Designing a minibinder for a Coccinellidae MADF domain-containing protein

Our target was a MADF domain-containing protein from Coccinellidae, with this sequence: MELNGKQVLVLIDLYQERRLLWDSSDSQHKLKNQRHDSLTEIAVSFEVDKNEIERKWKNFTSHFWREKKKEAETKRTWSGADEPYVSKWFAYQPINFLGDKNKPSKTQDSTKRK

The minibinder started out as: HNEEEEEEREEFIRELIDLIAFYTQMLKEMRELIDILLSAGEYQEAAEIQQMYNSQKSYVDELKEELAAQ

The two are predicted to dock like this:
Amino acid sequence: MELNGKQVLVLIDLYQERRLLWDSSDSQHKLKNQRHDSLTEIAVSFEVDKNEIERKWKNFTSHFWREKKKEAETKRTWSGADEPYVSKWFAYQPINFLGDKNKPSKTQDSTKRK
Amino acid sequence: HNEEEEEEREEFIRELIDLIAFYTQMLKEMRELIDILLSAGEYQEAAEIQQMYNSQKSYVDELKEELAAQ
């Protein structure tokens, strides 16, 4: 039931690979069977119940948004010259894709540079 | 045979309620973040969070419709 730090990072990585689980704009996000299968794959990797995996993820998600707000608060008070809030949560950077989707520029494949 | 089907339906309803509650709280956190970012002049980041908020709210609204259909 408890995950060590490496296991937490692995869990985050597995979720990141499965965009449908965290990106509400993903076309598969609403597909119950696809979500179930994806969560089951993660749960098998950890040899734990999928409900426990979801519980862990919900806690990480809530923690992330709270840290994100703390970070943004320093931007509001002091622009640029200030001591920024730096999260002490070791998973904050690994899970940051929740708030910065890192939307790759989708270069149109039909427009290749030569 | 009604008993097993009724238990499955009740479990589904409970999971749906829990999921709606979680995403509703998440939307609240995102709205607060958007307000902070706007106050900080971080308009591009605020717009990105707003897009995520809109997508998440659409999903929550669909979950609520599904719950109401039970």

Every structure and binding effect you will meet here was computed, and none was measured.

The model's output for S55L was sharply impaired binding to the target. On the binder's second helix, S55 had nestled against the target's loop residues S24 and S25. Leucine touched only S25, and the neighbouring binder residue Q56 stopped resting against S24. The larger side chain probably did not fit so close to this loop.

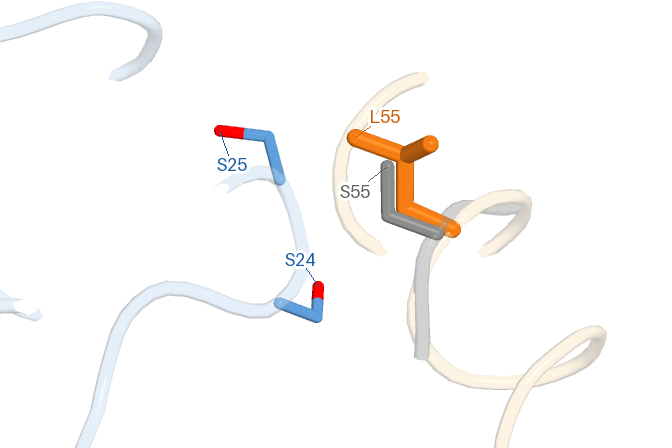
S55L beside target S24 and S25, with the old side chain gray, the new one orange and the target's residues blue. Here and below, any dashes link polar atoms that lie close in one sampled model; some don't hold up in repeat predictions, and the text doesn't count them.

When M52Y was introduced, what we got was a predicted decline in binding. M52, also on the second helix, had lain against target G99 and K101, whereas tyrosine only grazed L98 and K101. Binder E66 also lost its salt bridge to target K32. A flexible methionine may follow this surface better than a rigid ring.

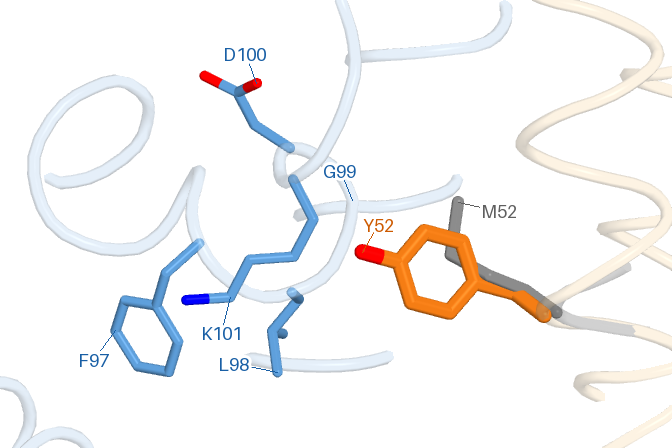
M52Y with target residues F97 through K101.

Here's what L33W did to this binder: it lowered predicted affinity. L33, on the first helix, had sat among target W65, K68 and K69. With tryptophan, the binder adopted a different pose, and the new ring met target N4 instead. Presumably the original site had no room for it.

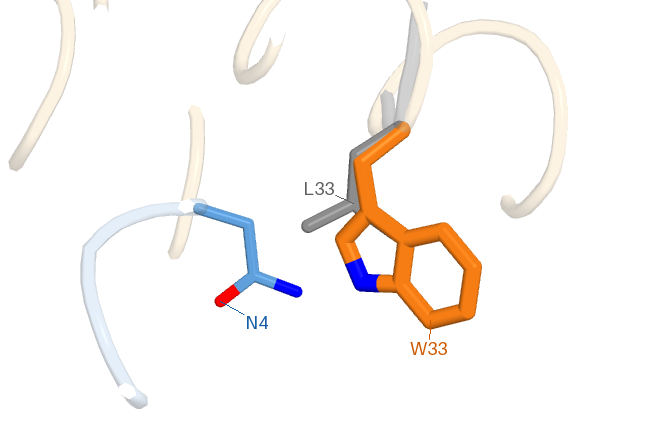
L33W and target N4, with the old binder laid onto the new pose.

For F12N, the model returned impaired binding. Early in the binder's first helix, F12 had leaned on target K32, and asparagine replaced that contact with a hydrogen bond to the same lysine. An exposed hydrogen bond competes with water, so it may have been poor compensation for losing the ring.

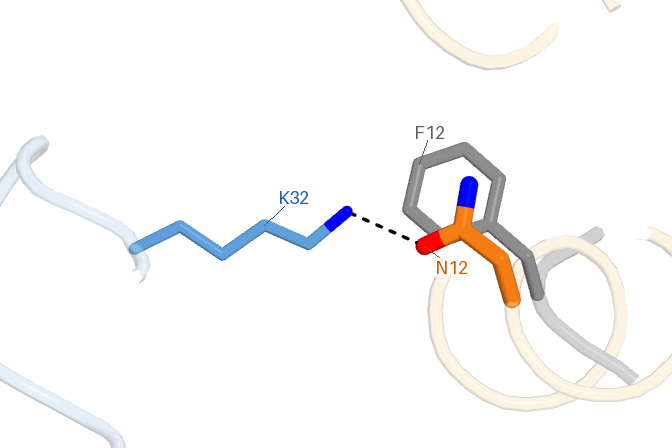
F12N next to target K32.

Introducing F22W brought a decline in computed binding. Like the phenylalanine before it, this first-helix tryptophan rested against target K58 and T61. Elsewhere, binder I36 reached target E73, but F12 came away from target K32 and M26 from target W65. The bigger ring seems to have disturbed the seating of the helix.

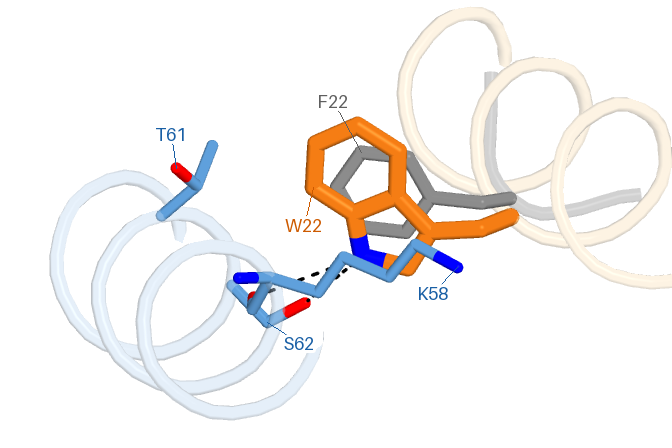
F22W with target K58, T61 and S62.

What did F22L do? It lowered predicted affinity steeply. The model could no longer place the binder with confidence, so there were no reliable new contacts to inspect. My inference is that leucine could not replace the broad, flat face that phenylalanine offered target K58 and T61.

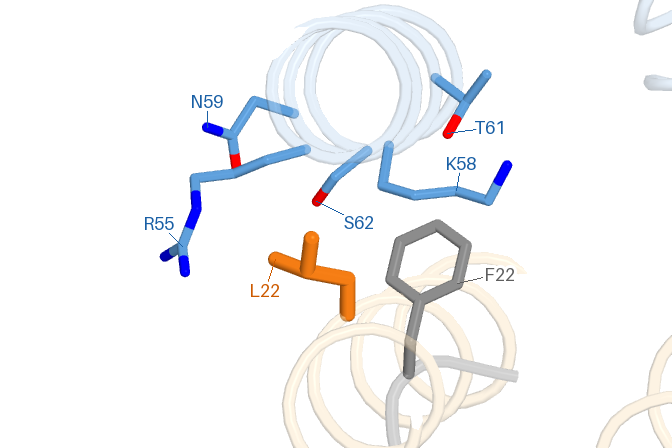
F22L with target R55, K58, N59, T61 and S62.

The model's output for F12Y was improved binding to the target. Tyrosine kept the ring against target K32, while binder E66 lost its salt bridge to that lysine. Alongside the asparagine result, this suggested that an aromatic ring suited the position, although the contacts did not explain the hydroxyl's benefit. This variant became the baseline.

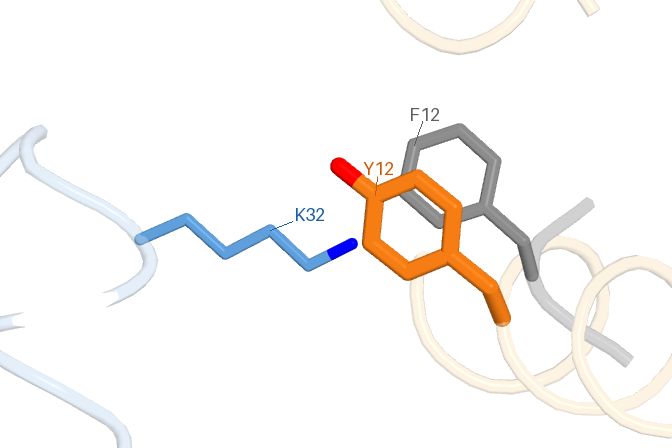
F12Y next to target K32.

With L37F introduced, we got a predicted decline in binding. Both the old leucine and the new phenylalanine, late in the first helix, touched target A72, but binder E45 lost its salt bridge to target K68. The ring found no new partner, and in this setting it may have crowded that charge pair.

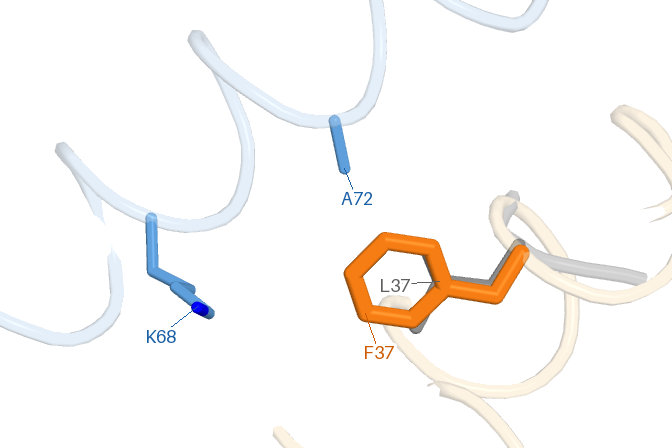
L37F with target K68 and A72.

Here's what E32Y did: it cut predicted affinity severely. The binder's first-helix E32 had formed a salt bridge with target K69. Tyrosine still lay against that lysine but had no negative charge to offer it, a likely handicap on a target helix so rich in lysine and arginine.

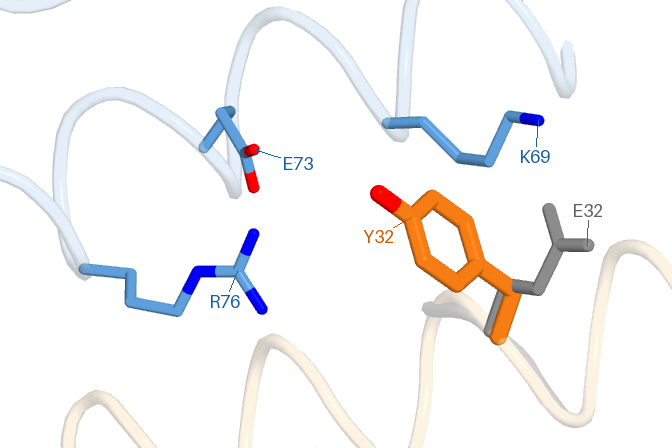
E32Y with target K69, E73 and R76.

For L33I, the model reported improved binding. Isoleucine kept leucine's partners, target W65, K68 and K69. The other shifts looked unhelpful: binder E29 lost its salt bridge to target K69, binder S39 left target R76, and binder E45 came near the like-charged target E71. The contacts therefore did not account for the gain, though isoleucine's branching may fit better where tryptophan seemed too large. The baseline now carried F12Y+L33I.

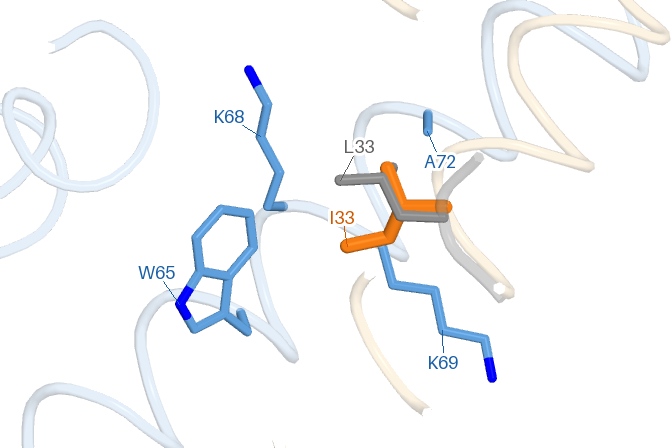
L33I among target W65, K68, K69 and A72.

Introducing E62D gave no real shift in predicted binding. Late in the binder's second helix, aspartate made the same salt bridge to target K30 as glutamate had. The flexible lysine could apparently accommodate a shorter partner. The baseline kept E62.

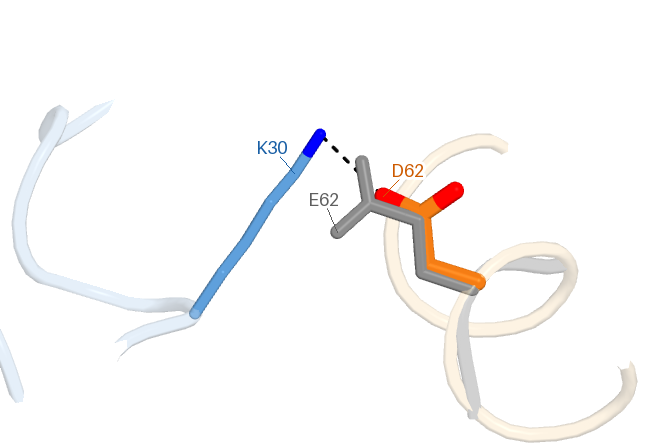
E62D opposite target K30.

As for what S55A did, it kept predicted affinity about the same. In the current baseline, binder S55 hydrogen-bonded to target S24. Alanine gave up that bond but stayed against S24 and S25. Recall the leucine here: small size appeared to matter more than the hydroxyl. We kept serine.

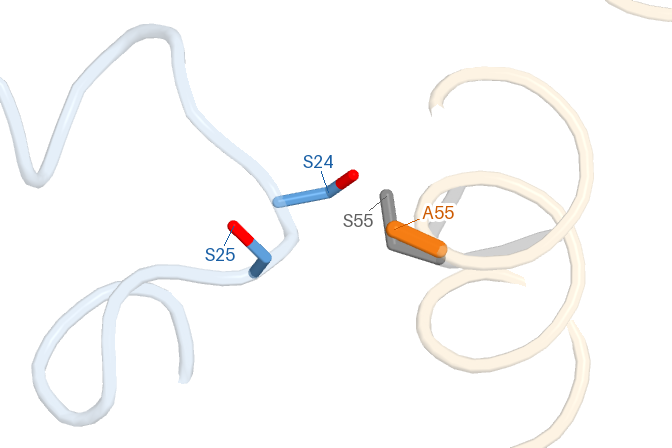
S55A beside target S24 and S25.

The model's output for F22Y was impaired binding. The ring still met target K58 and T61, and binder S39 even regained target R76, so no lost contact explained the drop. The added hydroxyl may have been awkward to accommodate. Smaller, larger and more polar replacements had now all fared worse than phenylalanine.

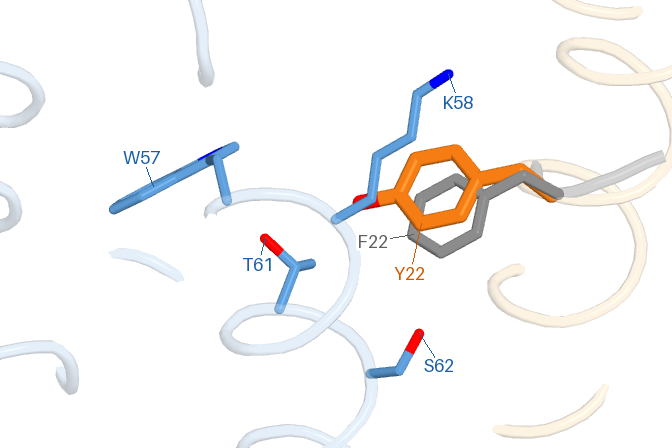
F22Y with target W57, K58, T61 and S62.

When M26L went in, we saw no appreciable shift in computed binding. On the first helix, methionine had touched target W65, and leucine held that contact while also reaching target T61. Either greasy side chain seemed adequate for covering the tryptophan, and M26 stayed.

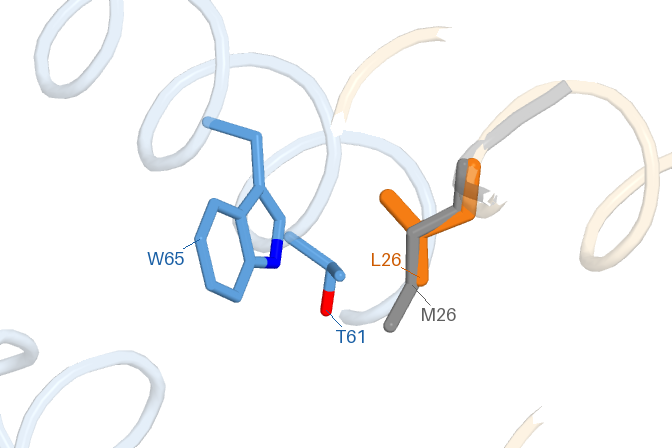
M26L against target T61 and W65.

Here's what E29K did to the binder: it lowered predicted affinity drastically. In the baseline, first-helix E29 lay against target W65, its earlier salt bridge to K69 already gone. With lysine, no trustworthy binding pose emerged. The likely reason was repulsion from a positive charge placed near target R66 and K69, so the acid could matter even without a direct bridge.

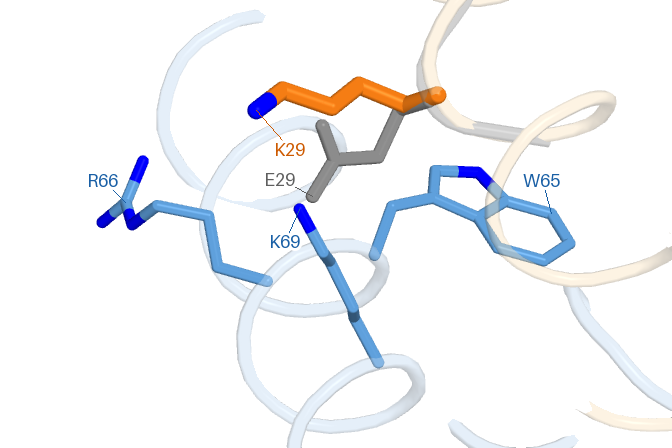
E29K with target W65, R66 and K69, the variant laid onto the earlier design's pose.

For L37F, now on the baseline containing I33, the model returned essentially unaltered binding. Leucine had touched only target A72, while the ring also reached K68, and binder S39 regained target R76. Binder E45 again lost its bridge to K68, but also moved away from target E71. These effects may have cancelled, and the cost of the ring evidently depended on its neighbours. L37 was retained.

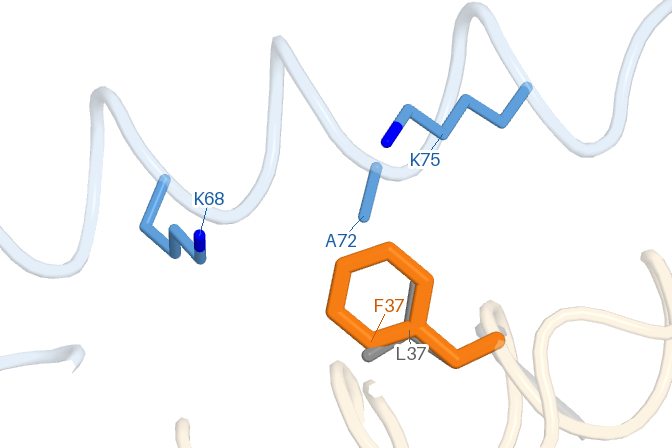
L37F with target K68, A72 and K75.

Introducing E32Y into that same baseline produced a predicted decline in binding. Tyrosine traded the salt bridge with target K69 for contact with K69 and E73, including a hydrogen bond to E73. Binder E29 recovered its bridge to K69, while binder I36 lost touch with that lysine. The new interactions may have softened the penalty relative to the earlier attempt, but glutamate still came out ahead.

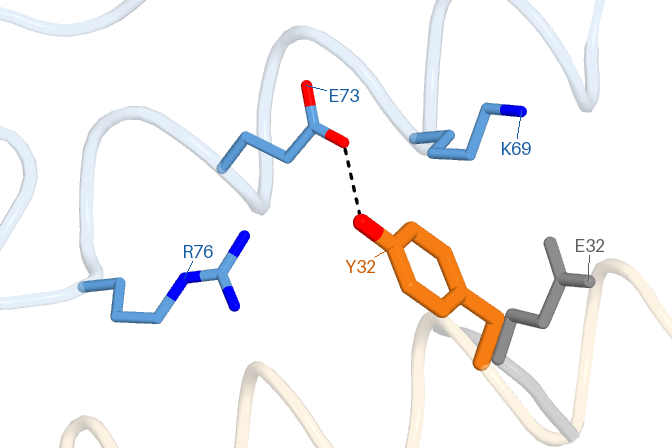
E32Y with target K69, E73 and R76.

The best design overall was F12Y+L33I, with a confidently modelled interface and predicted binding far better than at the start. Its sequence was: HNEEEEEEREEYIRELIDLIAFYTQMLKEMREIIDILLSAGEYQEAAEIQQMYNSQKSYVDELKEELAAQ

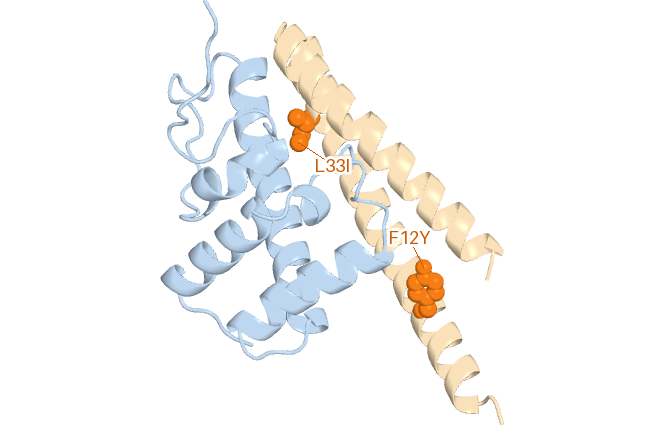
The whole final complex, with the target pale blue, the binder pale orange and the side chains that differ from the start as orange spheres.

So what did this target want? The predictions favored a hydrophobic cover for target W65, supplied by binder M26, M30, I33 and I49 and continued by I36, L37 and A40 toward target A72, K75 and R76. Isoleucine was preferred at binder position 33, position 26 accepted methionine or leucine, and phenylalanine brought no gain at 37. Position 22 called for phenylalanine against target K58 and T61. Tyrosine did best at 12, although its contact with target K32 was absent from the final model.

Around that core, the predictions favored acids facing the target's lysines: binder E32 for K69, E45 for K68 and K75, and either glutamate or aspartate at 62 for K30, with E29 kept near the basic helix. On the second helix, they favored methionine at 52 and a small serine or alanine at 55, with Q56 and Y59, both left untested, meeting target S24, H29 and K30. The things to avoid, by these predictions, were extra bulk at binder positions 33, 52 and 55, replacing F22, losing the ring at 12 or the acid at 32, and putting a positive charge at 29.